# Designing a minibinder for a GatB/YqeY domain protein

The target is a bacterial GatB/YqeY domain-containing protein. Its site is mostly helical, mixing charged, polar and hydrophobic side chains, and includes a short loop.

Target sequence: MSLTTRIEQDYIAAYKAKDALRLGVLRLLKTAAKNLQVELMRPVTDEELATVVQKQAKQRQDSIEQFTAANRPDLAEKEAAELSILKDYLPEPLSEEELAAAIDAAIAALGVTNMSGMGKVIQSVMGDYKGRVDGKAVSAAVKARLS

Starting binder, 76 residues: SAAEQAEIDAAMIQNFLRKLFALYREYRRTGDGETQERMMRLADLILDFEDPAASRVAERVERFAGLLEAFDRALQ

Modelled complex:
């Protein structure tokens, strides 16, 4: 099932359940997906839509920090709940085993043998698994393999 | 203190309102989709400041419409 179809089905379910929080999140996602489709003049891919979800999740992370610094934990909690909803639409993160395999494959494909190629390996993995990997975790794992 | 918190809140809401007005002016000129998305996001944040608890959709729609009417008057 495509991500677009899942978002549409979840919107209808949230509407029937009168789930105002989910409706608010999904309304913004649907608007962004529609705007992107119009810009592209073709259906959006799951990867493109996941990028939209990542952008909106980042907005929530930034607002959590902002409201926390402003001593408004009530507003930060709402942002965290919205972030949790958005995370359901992100691709599954790579497991430790999957990350290790991806790093080994990138090392082999790039012909990297030492720390001087670490940046290339990190960049390749981050590009190939956008939204499924944490940059800090990738960096640490690449360093461990090349050092 | 309560007075310090009120000043922090006021500064944040004023900054949000200022940004929303600028985005609305730009959106009126361009119709840009990304500008629309940023407006919708800021409007939600402003309304959350006014009623942090769960609020009815109709009230939020009415309040947002009121903000846009005020912006339209300021642009004349």
């Amino acid at each position: 099932m495509s991500l677009t179809t899942r978002i549409e089905q979840d919107y209808i379910a949230a509407y029937k359940a009168k789930d105002a929080l989910r409706l608010g999140v999904l309304r913004l996602l649907k608007t962004a997906a529609k705007n992107l489709q119009v810009e592209l003049m073709r259906p959006v891919t799951d990867e493109e839509l996941a990028t939209v979800v990542q952008k909106q999740a980042k907005q929530r992370q930034d607002s959590i920090e902002q409201f926390t610094a402003a001593n408004r934990p009530d507003l930060a909690e709402k942002e965290a709940a919205e972030l949790s909803i958005l995370k359901d639409y992100l691709p599954e993160p790579l497991s430790e085993e999957e990350l290790a395999a991806a790093i080994d494959a990138a090392i082999a494909a790039l012909g990297v043998t030492n720390m001087s190629g670490m940046g290339k390996v990190i960049q390749s993995v981050m590009g190939d698994y956008k939204g499924r990997v944490d940059g800090k975790a990738v960096s640490a794992a690449v360093k461990a393999r090349l050092s | 203190s309560a007075a310090e918190q009120a000043e922090i809140d006021a500064a944040m809401i004023q900054n949000f309102l200022r940004k929303l007005f600028a985005l609305y002016r730009e959106y009126r000129r361009t119709g840009d989709g990304e500008t629309q998305e940023r407006m919708m996001r800021l409007a939600d944040l402003i309304l959350d400041f006014e009623d942090p608890a769960a609020s009815r959709v109709a009230e939020r729609v009415e309040r947002f419409a009121g903000l846009l009417e005020a912006f339209d008057r300021a642009l004349q």

All structures here are modeled, so every effect on binding is a prediction, not a measurement. Each candidate makes substitutions in the best binder so far, the incumbent, and is compared with it.

## Helix 1 and the end of helix 2

Problem: What does Gln14Arg do in helix 1?

Solution: Predicted binding is greatly reduced. Gln14 has no steady target contact, yet arginine leaves no reliable docked arrangement. The contacts do not explain why.

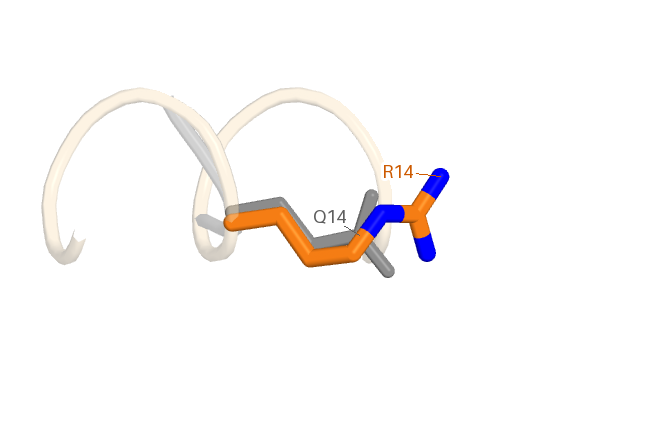
Gln14Arg, with no target residue near enough to draw; close-ups show old side chains gray, new ones orange and target residues blue. In every panel, a dashed line is a polar contact in that particular model; a bond that most other predictions lack is treated as absent in the text.

Problem: How does Phe49Trp fare in helix 2?

Solution: Predicted binding falls sharply. Phe49 rests against target Phe67 and Leu75. With tryptophan, the binder shifts, position 49 meets target Glu98 and Ala101, and binder Asp9 loses its salt bridge to target Arg72. The larger ring may not fit the original patch.

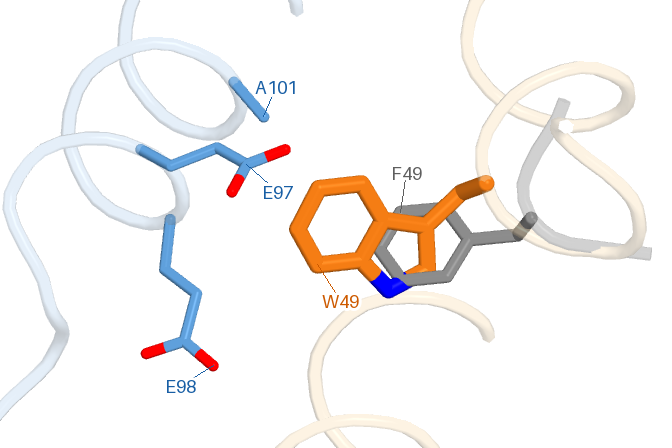
Phe49Trp, superimposed, with target Glu97, Glu98 and Ala101.

Problem: What follows from combining Arg28Gln, Asp48Asn and Val61Ile?

Solution: Predicted binding improves, and this candidate becomes the incumbent. Positions 28 and 61 make no steady target contact. Asn48 replaces a salt bridge to target Lys78 with a hydrogen bond, plausibly easing repulsion from target Glu79 and Glu82. Binder Glu62 gains a salt bridge to target Arg27, and binder Arg60 no longer sits near target Lys78. This comparison alone cannot apportion credit.

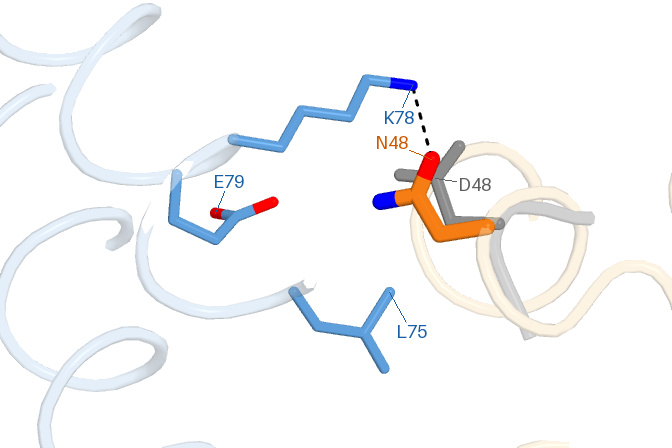
Asp48Asn with target Leu75, Lys78 and Glu79.

## Salt bridges and their surroundings

Problem: What happens with Arg41Leu, midway along helix 2?

Solution: Predicted binding is much reduced, and docking becomes uncertain. Arg41 lies against target Leu28 and Arg60, hydrogen-bonds to Ser63 and pairs with Glu79. Leucine cannot make those polar links, which apparently outweigh the nearby positive charge of target Arg60.

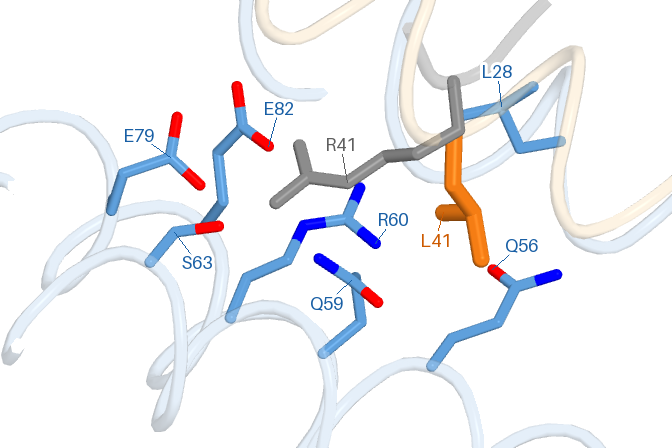
Arg41Leu with target Leu28, Arg60, Ser63, Glu79 and Glu82.

Problem: How does Asp9Glu affect the design?

Solution: It greatly reduces predicted binding. Asp9 forms a salt bridge with target Arg72, while the glutamate candidate has no dependable placement. Both are acidic, so side-chain length may matter here.

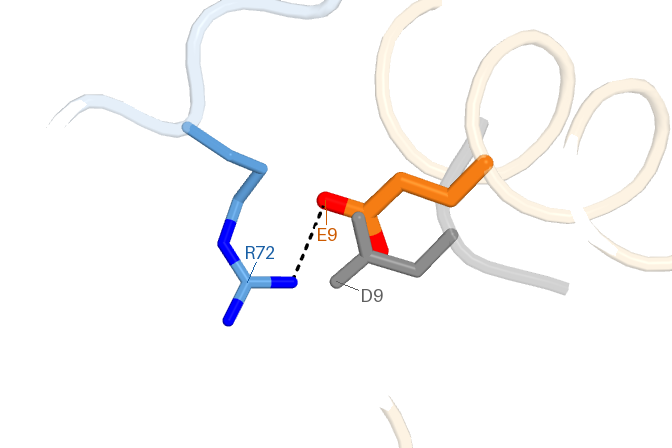
Asp9Glu with target Arg72.

Problem: What comes of Leu23Ala in helix 1?

Solution: Predicted binding is improved, and Ala23 joins the incumbent. Neither side chain steadily touches the target. An effect on the binder's own packing is possible, but the contacts offer no explanation.

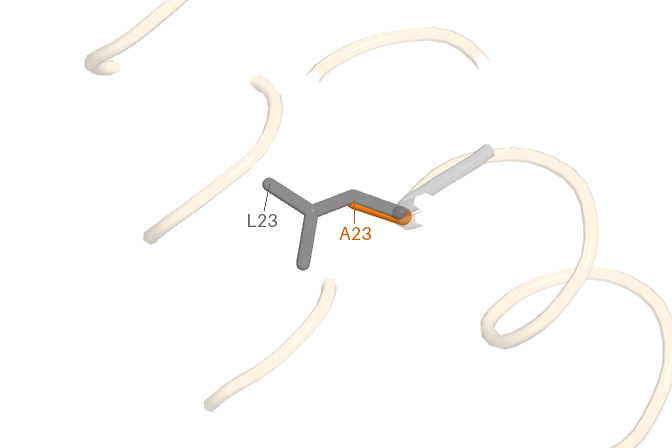
Leu23Ala, with no target residue near enough to draw.

Problem: What is the effect of Asp44Gln in helix 2?

Solution: Predicted binding is essentially unchanged, so the incumbent keeps Asp44. Its salt bridge to target Arg27 gives way to a hydrogen bond with the backbone of target Gly24, which may compensate. Binder Ile8 also loses touch with target Ala70.

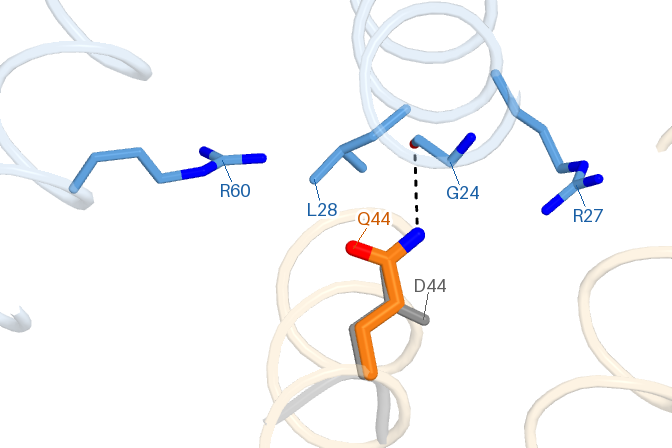
Asp44Gln with target Gly24, Arg27, Leu28 and Arg60.

## Polar contacts along helices 1 and 2

Problem: How does Glu37Phe compare, early in helix 2?

Solution: Predicted binding drops steeply. Glu37 lies against target Ala32 and hydrogen-bonds to Asn35. Phenylalanine instead meets target Leu28, Gln56 and Gln59, while binder Arg41 loses its contact with that leucine. The new packing seems a poor exchange for the polar link.

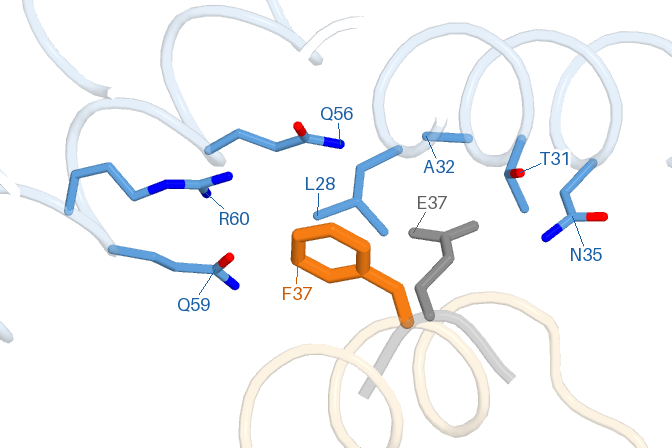
Glu37Phe with target Leu28, Ala32, Asn35, Gln56 and Gln59.

Problem: What does Asn48Asp do on its own?

Solution: Predicted binding is greatly reduced. The binder shifts, and position 48 loses its hold on target Lys78. Binder Met40 and Glu62 part from target Arg27, and binder Arg41 from target Leu28. This isolated reversal supports asparagine in the incumbent, perhaps because a neutral amide better suits the acidic neighborhood.

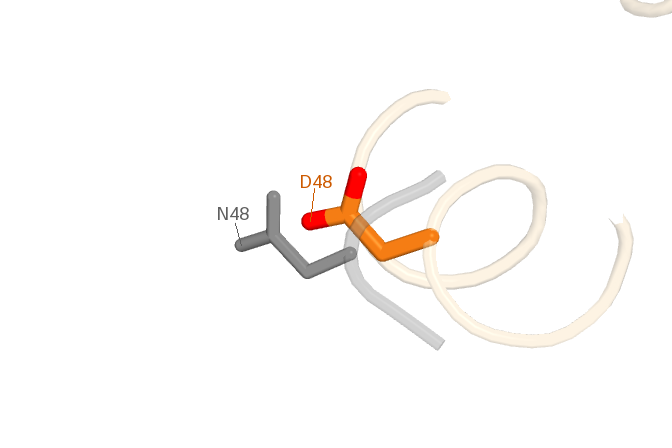
Asn48Asp, superimposed, with no target residue near enough to draw.

Problem: What results from Gln5Ser, near the start of helix 1?

Solution: A large reduction in predicted binding follows, with no convincing complex. Gln5 hydrogen-bonds to target Asn71 and the backbone of Ala70. Serine is probably too short to do the same.

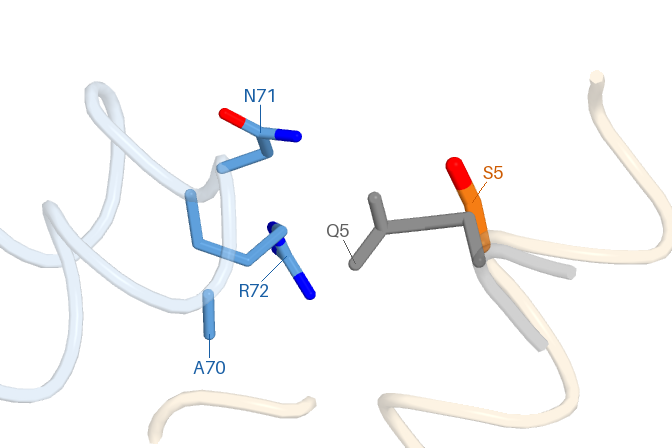
Gln5Ser with target Ala70, Asn71 and Arg72.

Problem: How do Ala22Arg, Asn48Asp and Glu69Asp fare together?

Solution: Predicted binding is far weaker, and the binder's placement is uncertain. Of the original residues, only Asn48 steadily contacts the target, at Lys78. Aspartate there is unfavorable alone, but the other substitutions may contribute.

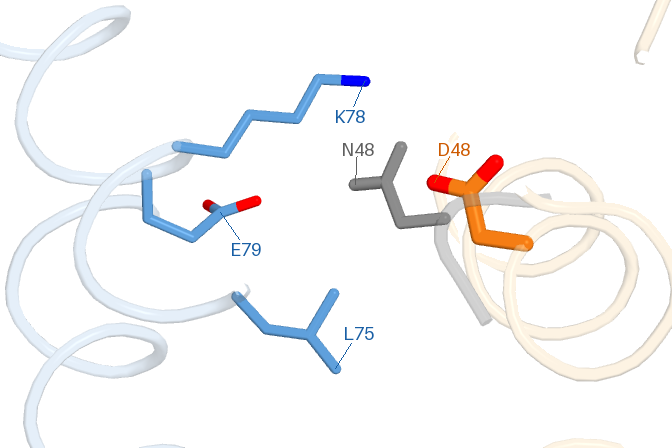
Asn48Asp, superimposed, with target Leu75, Lys78 and Glu79.

Problem: What about Gln5Thr, Glu37Pro and Phe49Tyr?

Solution: Together they sharply reduce predicted binding, leaving no trustworthy arrangement. Threonine shortens the side chain reaching target Asn71, proline removes the group bonding to target Asn35 and may distort helix 2, and tyrosine adds a hydroxyl near target Phe67 and Leu75. Any could be responsible.

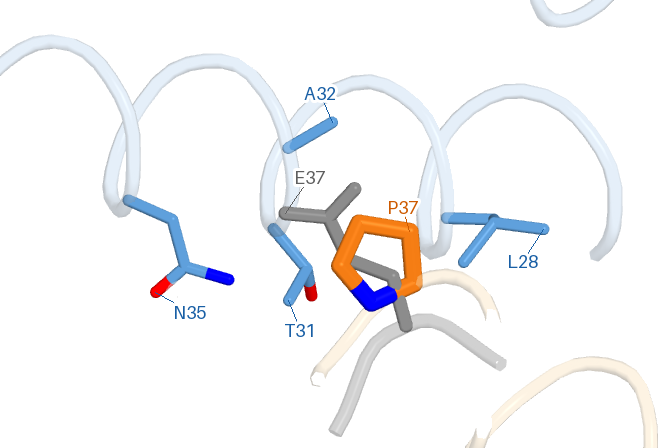
Glu37Pro, superimposed, with target Leu28, Thr31, Ala32 and Asn35.

Problem: Where do Asp44Gln, Asn48Asp and Ile61Val leave the design?

Solution: Predicted binding is about the same, and the incumbent stays. Gln44 trades target Arg27 for the Gly24 backbone, and Val61 has no steady target contact. Asp48 pairs with target Lys78 despite nearby Glu79 and Glu82. Its cost therefore depends on context: removing the charge at 44 might offset it, although Val61 could also matter.

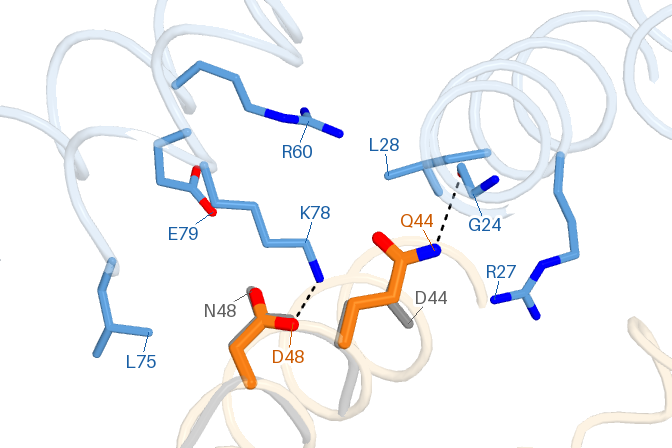
Asn48Asp and Asp44Gln with target Gly24, Arg27, Lys78 and Glu79.

## Around target Phe67 and Asn35

Problem: What is the result of Glu7Ala, Phe16Tyr and Ser55Asp?

Solution: Predicted binding declines heavily. Tyr16 keeps phenylalanine's contact with target Phe67 and adds a hydrogen bond to Gln66, while positions 7 and 55 make no steady target contact. However, binder Arg41 loses target Leu28, and binder Glu62 loses target Arg27. An added hydrogen bond does not ensure a better candidate, and the cause remains unassigned.

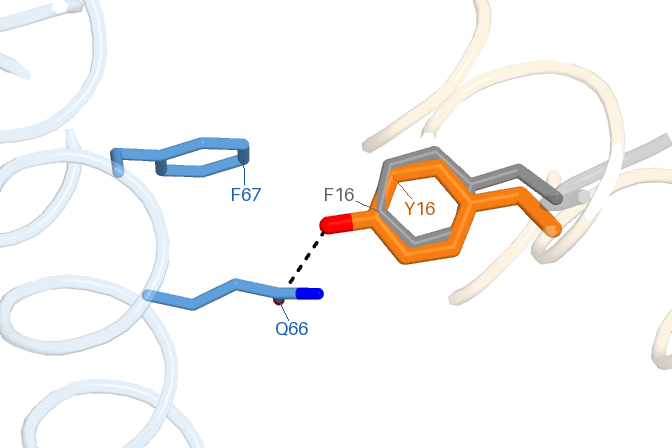
Phe16Tyr with target Gln66 and Phe67.

Problem: How do Ile8Val, Asn48Gly and Phe49Tyr perform?

Solution: Predicted binding is much reduced. Val8 still touches target Ala70, Tyr49 adds target Arg72 to its Phe67 and Leu75 contacts, and binder Met12 gains target Gln66. But Gly48 only grazes target Leu75 and Lys78, losing the hydrogen bond, and glycine may loosen the helix. Binder Arg41 and Glu62 again lose target Leu28 and Arg27, respectively. No substitution is isolated.

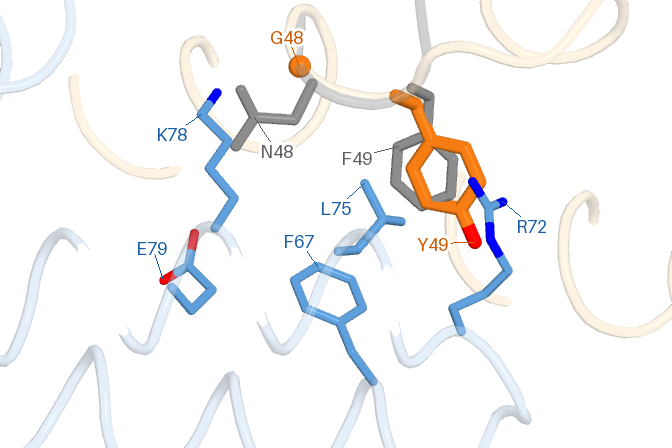
Phe49Tyr and Asn48Gly with target Phe67, Arg72, Leu75 and Lys78.

Problem: What do Gln36Asp, Glu37Gly and Leu45Gln do in helix 2?

Solution: They greatly reduce predicted binding, and no clear docking emerges. Gln36 and Glu37 both hydrogen-bond to target Asn35, while Leu45 rests on target Phe67. Shortening the polar pair and making the hydrophobic contact polar could each be costly.

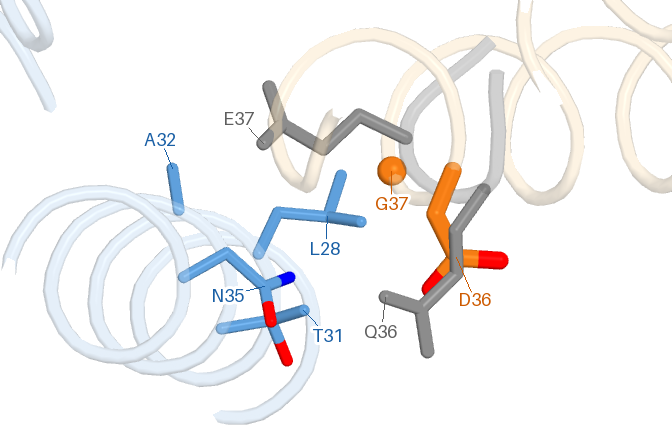
Glu37Gly and Gln36Asp with target Leu28, Thr31, Ala32 and Asn35.

Problem: How does Phe49His compare?

Solution: Predicted binding falls a long way, with no reliable placement. The smaller, more polar ring probably suits target Phe67 and Leu75 less well than phenylalanine does.

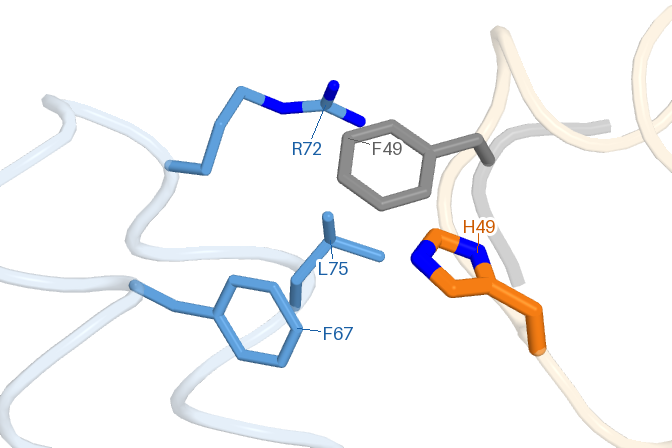
Phe49His, superimposed, with target Phe67, Arg72 and Leu75.

Problem: What happens with Phe16Ile, Phe49Tyr and Glu69Gln?

Solution: Predicted binding is greatly reduced. Ile16 loses the contact with target Phe67, whereas Tyr49 retains both Phe67 and Leu75. Position 69 has no steady target contact, and binder Glu62 loses target Arg27. Lost aromatic packing is a plausible cause, though not separable from the other changes.

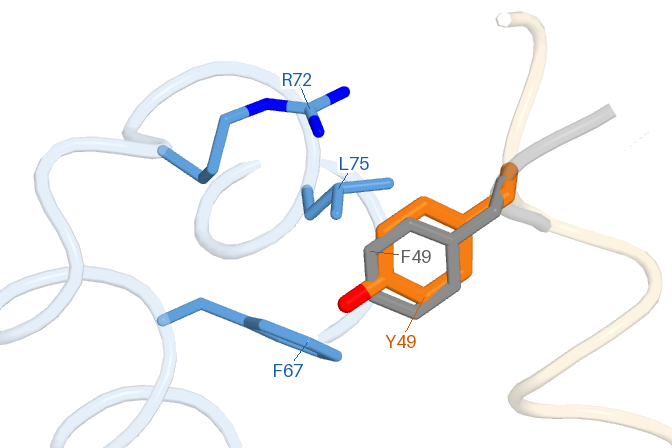
Phe49Tyr with target Phe67, Arg72 and Leu75.

## The whole interface

The best design carries Leu23Ala, Arg28Gln, Asp48Asn and Val61Ile. Its predicted binding is improved over the start, and its interface is modeled with confidence.

Final sequence: SAAEQAEIDAAMIQNFLRKLFAAYREYQRTGDGETQERMMRLADLILNFEDPAASRVAERIERFAGLLEAFDRALQ

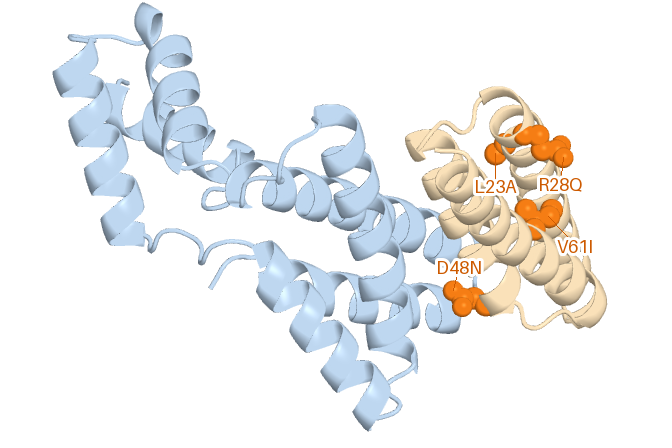
The final complex, with the target pale blue, the binder pale orange and side chains differing from the start as orange spheres.

The predictions favor hydrophobic cover for target Phe67, supplied by binder Met12, Phe16, Leu45 and Phe49. Phenylalanine is preferred at 49 over tryptophan or histidine; tyrosine appears only in unfavorable combinations. Binder Ile8 and Met40 add packing at target Ala70 and Leu28, respectively.

Around this, the predictions favor polar side chains of suitable reach: binder Gln5 for target Ala70 and Asn71, Asp9 for target Arg72, Glu37 for target Asn35, and Arg41 for target Ser63 and Glu79. Neutral Asn48 suits target Lys78, with aspartate tolerated in some contexts. Position 44 accepts aspartate or glutamine.

Away from the interface, they favor alanine over leucine at 23 and glutamine over arginine at 14. At the interface, they advise against shortening Gln5, lengthening Asp9, or replacing Glu37 or Arg41 with hydrophobic side chains.